Substitutions in a minibinder against a Rhizopogon lectin domain protein

The target was a ricin B lectin domain-containing protein from Rhizopogon, possibly a single domain of it: MNPVHSDGNDKSRCHIRYKGLYNIFSNAVKTAAATILPGEDVLRGITKTSKKWTLTYVDRDNGICMISDTLQGGFLGLKQIPDVEMIGAIYLSGDQQRWILEKAGDDYTISQVVNGEERFWYLASLGDTIKTSSSEDKQTWVFEPTY

The starting design was a 94-residue minibinder: GLTEKEIELLKYKYVAKLLKEMVQAAKAGKKIIAKDYIKAAKKIKKKYPDASTIFLYTRAEKAKKGQSTPLKDLEELVEMTEEGIKEAEEQIAQ

The two are predicted to dock like this:
């Protein structure tokens, strides 16, 4: 008998499927989906989108991944020097930035470490840009698989 | 003068128009080549200098490599823009 089970520490592990296409919805702003509209390069929360994001793990055990759009091209990330009104906004670019997915109940937080601080995806209201904010404002996001 | 939201709506409508023209050409059997995407990108940038055209240059690069964009994917881009138009119209009406 060789029962092999290691529960390990998977507190920061992502339980989302290893590879696939996902819609990403806000829990804080119901009906809002994470979307970049053709003609824009910033991430927004808008209603009734079928926007599909490709999730690719860099380090699955630690929940480290890239979020990309193979149709429009590019990877979600922060700009080094953003517009003051767009500070923390999330952009589609060629820069293969990493995001940390951490399970929070049935859903996930999405963050990066910026200058030693975790900065989390945050949507204030429908139609707004999705920005990063402090851990005190962190929100959870629903990853729904698509095909 | 037009508000920022109204300009945004006009931009989405213009992007949708150009994408729909490509969809119709593809339905009629025309191969959409890199030049077509670049031409659309230049038209958009001329009229709306703040618009992102990376999605068209991405499609142009695929075409240069012989990787045609399927009609379904072009239709998906139209769909996304139409959803943006609807959202912008609703916000303007508030």
């Amino acid at each position: 008998m060789n029962p092999v089970h290691s529960d390990g520490n998977d507190k920061s592990r992502c339980h989302i499927r290893y590879k696939g296409l996902y819609n990403i919805f806000s829990n804080a702003v119901k009906t809002a989906a994470a979307t970049i509209l053709p003609g824009e390069d910033v991430l927004r929360g808008i209603t009734k989108t079928s926007k599909k994001w490709t999730l690719t793990y860099v380090d699955r055990d630690n929940g480290i991944c890239m979020i990309s759009d193979t149709l429009q091209g590019g990877f979600l990330g922060l700009k080094q020097i953003p517009d003051v009104e767009m500070i923390g906004a999330i952009y589609l670019s060629g820069d293969q930035q990493r995001w940390i997915l951490e399970k929070a109940g049935d859903d996930y937080t999405i963050s990066q470490v910026v200058n030693g601080e975790e900065r989390f995806w945050y949507l204030a209201s429908l139609g707004d840009t999705i920005k990063t904010s402090s851990s005190e404002d962190k929100q959870t996001w629903v990853f729904e698989p698509t095909y | 003068g037009l508000t920022e939201k109204e300009i945004e709506l006009l931009k989405y409508k213009y992007v949708a128009k150009l994408l729909k023209e490509m969809v119709q050409a593809a339905k009629a059997g025309k191969k959409i080549i890199a030049k077509d995407y670049i031409k659309a990108a230049k038209k958009i940038k001329k009229k709306y200098p703040d618009a992102s055209t990376i999605f068209l240059y991405t499609r142009a690069e695929k075409a240069k490599k012989g990787q045609s964009t399927p009609l379904k994917d072009l239709e998906e881009l139209v769909e996304m823009t139409e959803e943006g138009i609807k959202e912008a119209e609703e916000q303007i009406a508030q």

The target site comprised a loop from Leu37 to Asp41, a stretch from Arg44 to Lys52, and a patch from Thr70 to Gly73. All structures and outcomes here reflect a model's predictions, not laboratory measurements. Each variant was compared with the baseline, the best design up to that point. Substituted residues belong to the binder, and the residues they touch belong to the target.

The first variant had asparagine in place of Glu87, which lay against Ile46 and hydrogen-bonded to Thr47 from helix 4. It came out ahead in the prediction and became the baseline. Asn87 kept only the Ile46 contact in this model, so the contacts did not explain the gain, although a neutral side chain may sit more easily beside isoleucine.

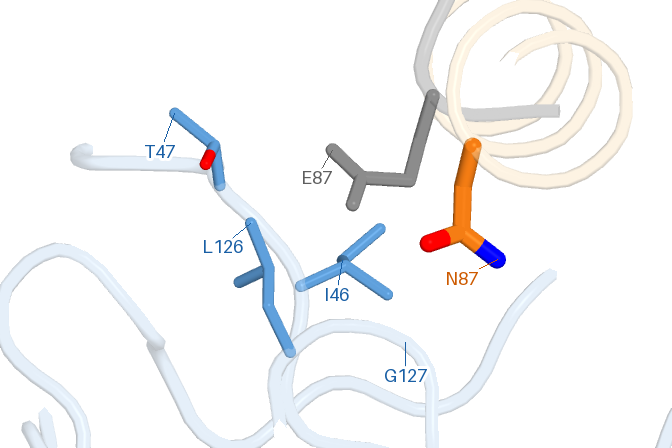
Asparagine in place of Glu87 near target Ile46 and Thr47, with the old side chain gray, the new one orange and target residues blue. Here and below, any dashes link polar atoms that lie close in one sampled model; the text goes by what most predictions agree on, which may be fewer bonds.

Glycine was put in place of Glu83, which in this baseline only grazed Ile46, Thr47 and Lys48. The prediction was essentially unchanged. Gly83 just brushed Ile46, suggesting that the glutamate had contributed little.

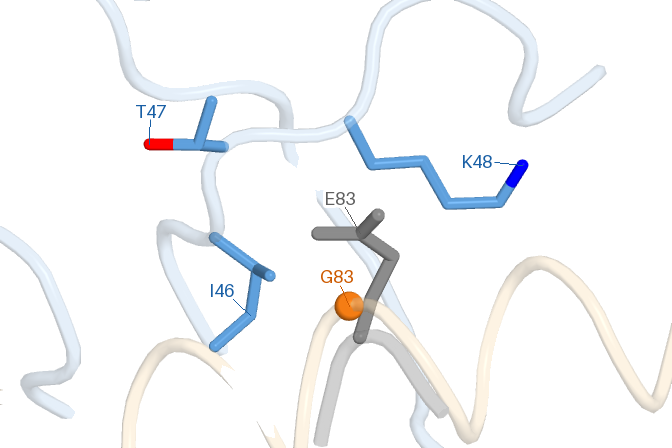
Glycine in place of Glu83, with target Ile46, Thr47 and Lys48.

In helix 1, arginine was tried in place of Lys5, which sat near the likewise positive Arg44. The predicted effect was neutral. Arg5 left the same pairing of like charges.

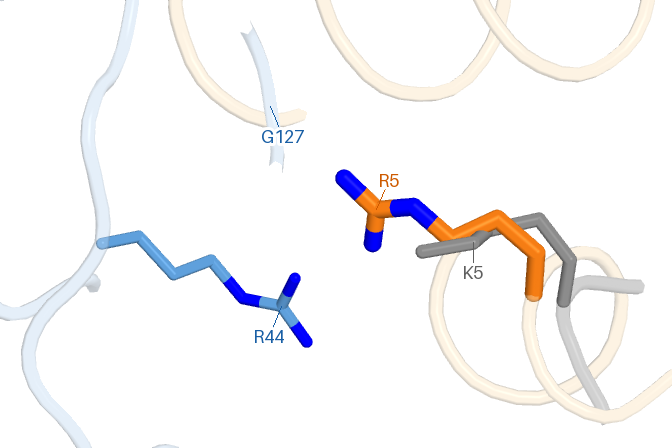
Arginine in place of Lys5, with target Arg44 and Gly127.

One variant combined methionine in place of Lys11, the salt-bridge partner of Glu40, with glutamine in place of Met80, which rested on Pro38 and Lys51. It fell behind in the prediction. Met11 touched Gly39, while Gln80 kept Pro38 and hydrogen-bonded to Gln72. Either the lost salt bridge or a polar group beside the proline could have been responsible.

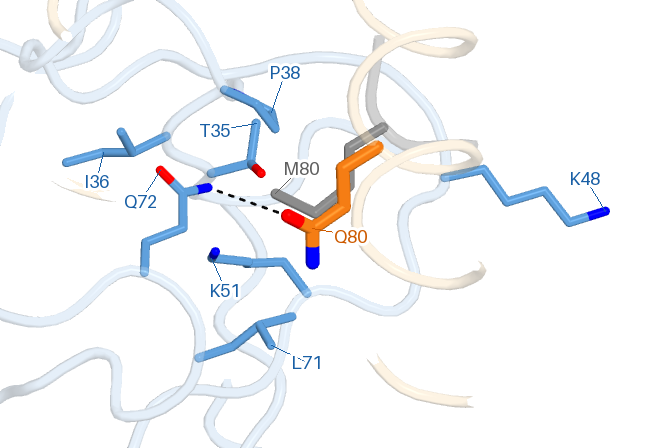
Glutamine in place of Met80, with target residues including Pro38, Lys51 and Gln72.

Arginine in place of Ser52 was paired with methionine in place of Thr81. The serine, in a binder loop, made a backbone-to-backbone hydrogen bond with Gly39 and lay against Glu40 and Asp41; the threonine skimmed Pro38. The predicted effect was negative. Met81 reached Leu37 and Pro38, and Arg52 added a salt bridge to Asp41 but approached the target's positive Lys79. Binder Lys11 also lost its bridge to Glu40, so the larger side chains may have disturbed the fit.

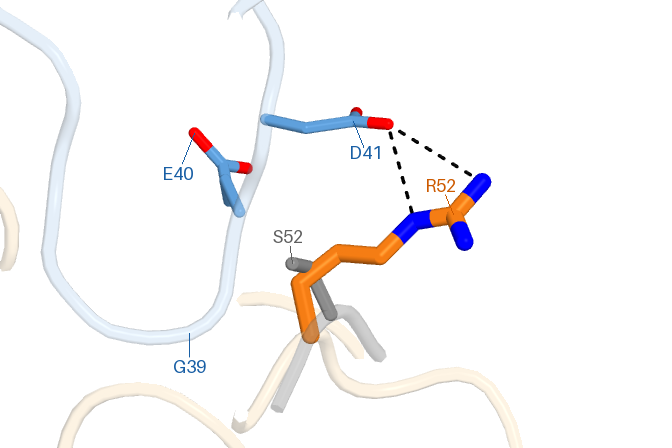
Arginine in place of Ser52, with target Gly39, Glu40 and Asp41.

Leucine was tested in place of Arg59, a helix 3 residue that touched Leu71 and hydrogen-bonded to the backbone of Thr70 and Leu71. The variant came out level with the baseline. Leu59 made only faint contact with Leu71, implying that those hydrogen bonds were dispensable.

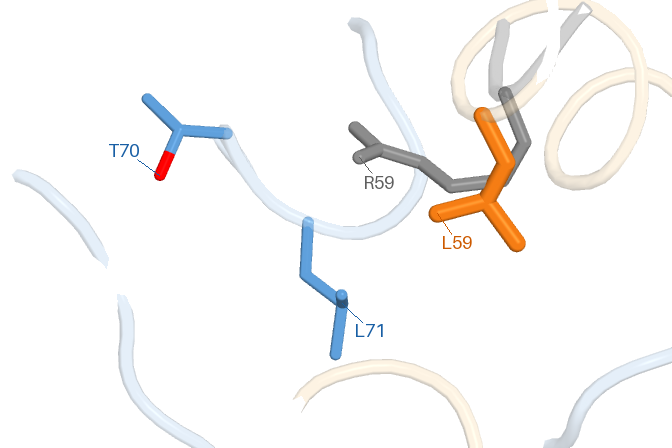
Leucine in place of Arg59, with target Thr70 and Leu71.

Valine in place of Leu77, which contacted Leu71 and Gln72, came with arginine in place of Met80, the neighbor of Pro38 and Lys51. The prediction hardly moved. Val77 met Pro38, and Arg80 lay along Thr35, Thr49 and Lys51 and bonded to the Ser50 backbone. Repulsion from Lys51 may have offset these additions.

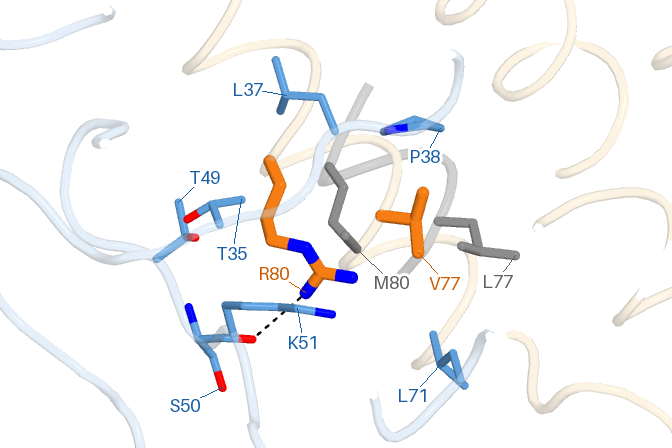
Arginine in place of Met80 and valine in place of Leu77, with target residues including Pro38, Ser50, Lys51 and Leu71.

Another variant had asparagine in place of Glu8 and isoleucine in place of Met80. The glutamate formed a salt bridge with Arg44 but lay near the negative Glu40, and the methionine touched Pro38 and Lys51. The predicted effect was positive, and both substitutions entered the baseline. Asn8 only grazed Glu40 and Arg44, Ile80 settled against Leu37 and Pro38, and binder Lys5 no longer sat near Arg44. Less repulsion and better hydrophobic packing were both plausible causes, and neither substitution was tested alone.

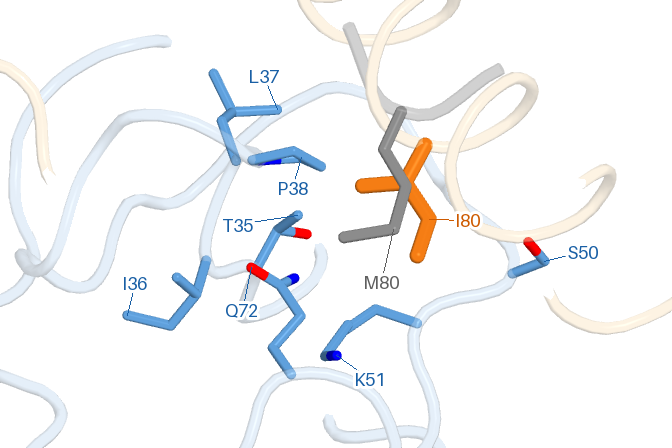
Isoleucine in place of Met80, with target residues including Leu37, Pro38 and Lys51.

Valine in place of Tyr12 accompanied tryptophan in place of Arg59. The tyrosine covered Leu37 and Glu40 and hydrogen-bonded to the latter, while the arginine bonded to the Thr70 and Leu71 backbone. This variant came out far behind in the prediction. Val12 lost its hydrogen bond, and Trp59 kept only the one to Leu71. Binder Lys11 parted from Glu40 and binder Thr58 from Gln72. A weaker hold on Glu40, the bulk of tryptophan, or both may account for the drop.

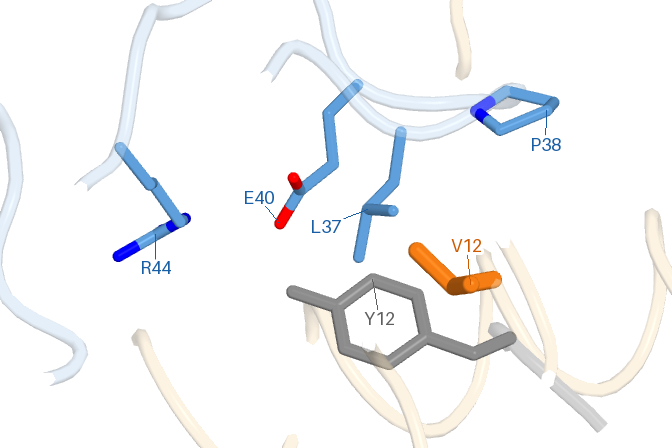
Valine in place of Tyr12, with target Leu37, Pro38, Glu40 and Arg44.

Methionine was introduced in place of both Asn8, at the fringe of Glu40 and Arg44, and Leu19, which brushed Pro38. The predicted effect was negative. Met8 remained peripheral and Met19 had no consistent contact. Binder Lys11 again lost its bridge to Glu40, a possible indirect cause.

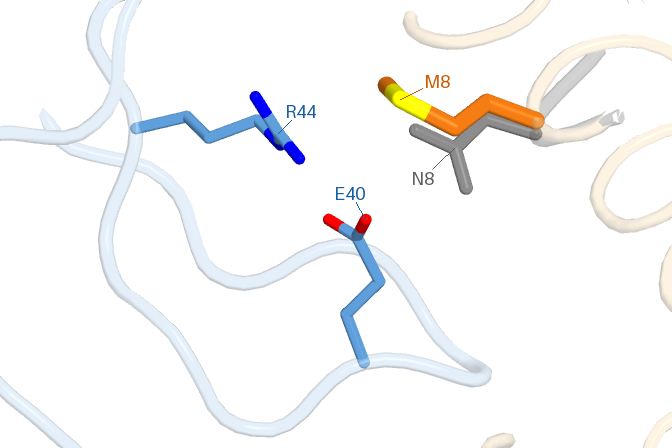
Methionine in place of Asn8, with target Glu40 and Arg44.

Isoleucine in place of Arg59, which bonded to the Thr70 and Leu71 backbone, was combined with valine in place of Ile80, which rested on Leu37 and Pro38. The pair came out behind in the prediction. Ile59 lay against Leu71, and Val80 touched Lys51 instead of the loop. Since leucine had been tolerated at position 59, lost packing at 80 seemed the likelier cause, though this was not isolated.

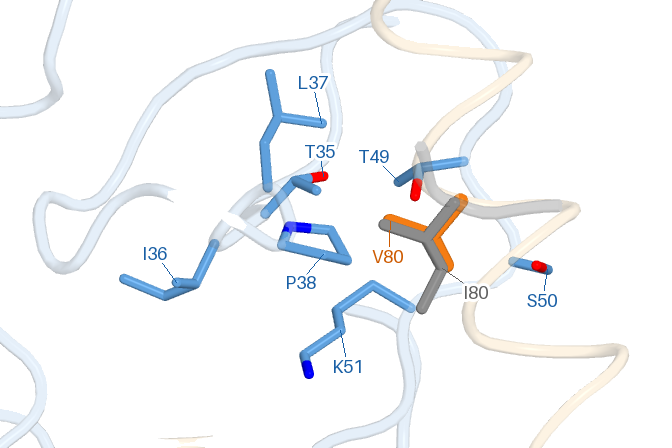
Valine in place of Ile80, with target residues including Leu37, Pro38 and Lys51.

In the binder loop, isoleucine in place of Ala51, which grazed Gly39, came with aspartate in place of Ser52, which bonded to Gly39 and lay on Glu40 and Asp41. The predicted effect was strongly negative. The model found no reliable placement for the binder, leaving no contacts to interpret. Aspartate may have been repelled by the two acids, or isoleucine may have crowded the loop.

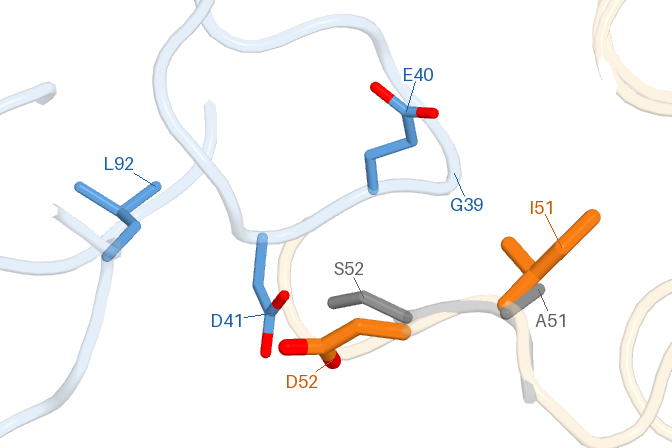
Aspartate in place of Ser52 and isoleucine in place of Ala51, laid onto the baseline pose beside target Gly39, Glu40 and Asp41.

Alanine was put in place of Ile54, which skimmed Gln72 and Gly73, and arginine in place of Glu76, which touched Leu71. The variant drew level in the prediction. Ala54 made no lasting contact, and Arg76 kept Leu71 while adding Lys52, where like charges may have canceled any benefit.

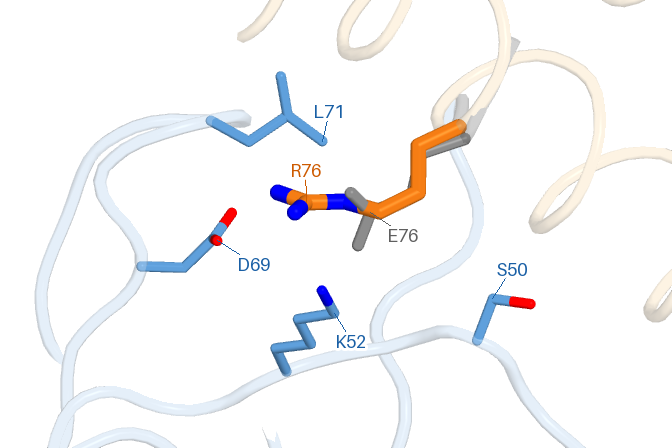
Arginine in place of Glu76, with target residues including Lys52 and Leu71.

Glutamine in place of Ile80, which lay on Leu37 and Pro38, was joined by proline in place of Asn87, which in this baseline touched Ile46 and hydrogen-bonded to Thr47. The variant came out behind in the prediction. Gln80 bonded to Lys51 and Gln72 but left Leu37, and Pro87 kept only Ile46. Lost hydrophobic packing and proline's tendency to disrupt helices were both candidate explanations.

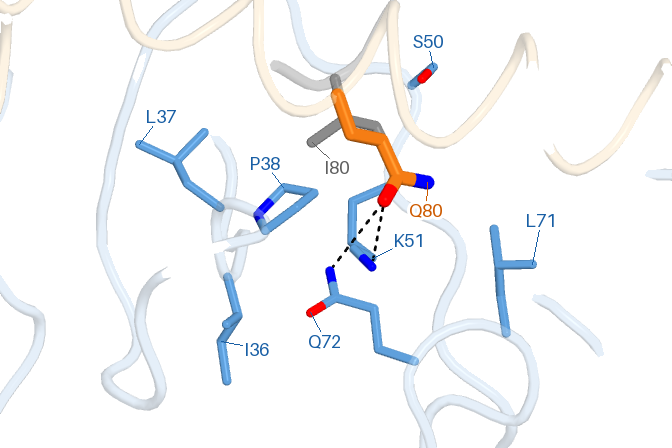
Glutamine in place of Ile80, with target residues including Leu37, Pro38, Lys51 and Gln72.

Lysine in place of Arg59, the partner of the Thr70 and Leu71 backbone, came with asparagine in place of Asp73, which touched Leu71. There was little predicted effect. Lys59 retained the Leu71 bond and Asn73 its packing. Binder Thr58 lost Gln72 and Gly73, suggesting that this edge of the site was forgiving.

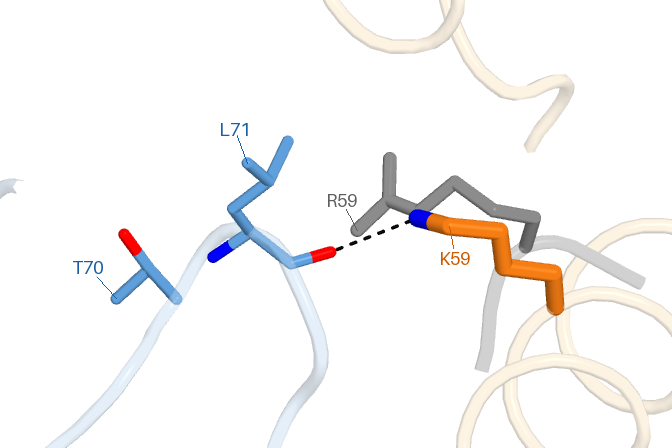
Lysine in place of Arg59, with target Thr70 and Leu71.

Glutamate was tried in place of Ile54, at the margin of Gln72 and Gly73, with aspartate in place of Glu76, which rested on Leu71. The prediction stayed about the same. Glu54 only brushed Gln72 and Asp76 only brushed Leu71, consistent with minor roles for both positions.

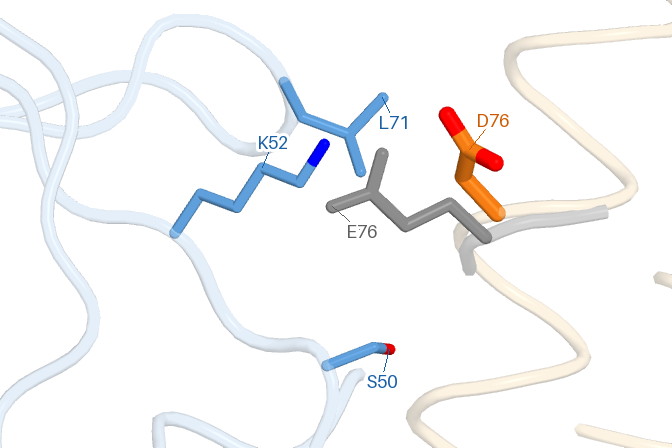
Aspartate in place of Glu76, with target Ser50, Lys52 and Leu71.

The best design carried Asn8, Ile80 and Asn87, and came out far ahead of the start in the prediction, with a confidently modelled interface: GLTEKEINLLKYKYVAKLLKEMVQAAKAGKKIIAKDYIKAAKKIKKKYPDASTIFLYTRAEKAKKGQSTPLKDLEELVEITEEGIKNAEEQIAQ

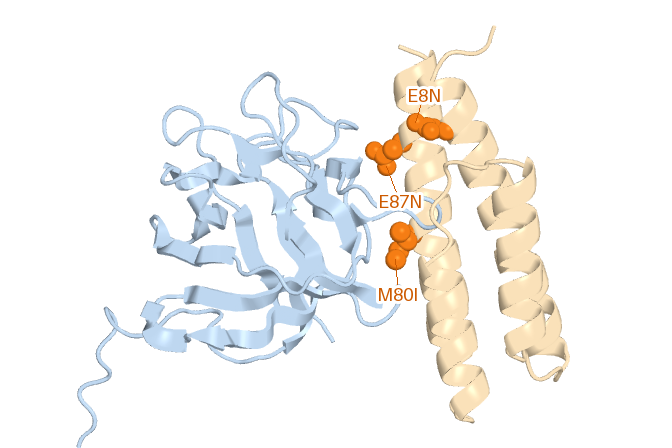
The final complex, with the target pale blue, the binder pale orange and side chains that differ from the start as orange spheres.

Overall, the predictions favored a close fit around the target's Leu37 to Asp41 loop. On the binder, this meant hydrophobic Ile80 against Leu37 and Pro38, supported by Val15, Phe55 and Thr81, and small Ala51 and Ser52 beside Gly39. Positive Lys11 and aromatic Tyr12 held target Glu40, and every variant seen to lose that salt bridge fell behind. Neutral asparagine was favored over glutamate at binder position 87, beside target Ile46 and Thr47, and, together with Ile80, at position 8. Binder Thr58 and Leu77 met the target's Leu71 to Gly73 patch, while binder positions 5, 54, 59, 73, 76 and 83 tolerated at least some change.

The predictions disfavored variants with glutamine or valine at binder position 80, bulk or charge at 51 and 52, valine at 12 with tryptophan at 59, methionine at 8 and 19, or proline at 87. All of these arose in paired substitutions, so their individual costs remained uncertain.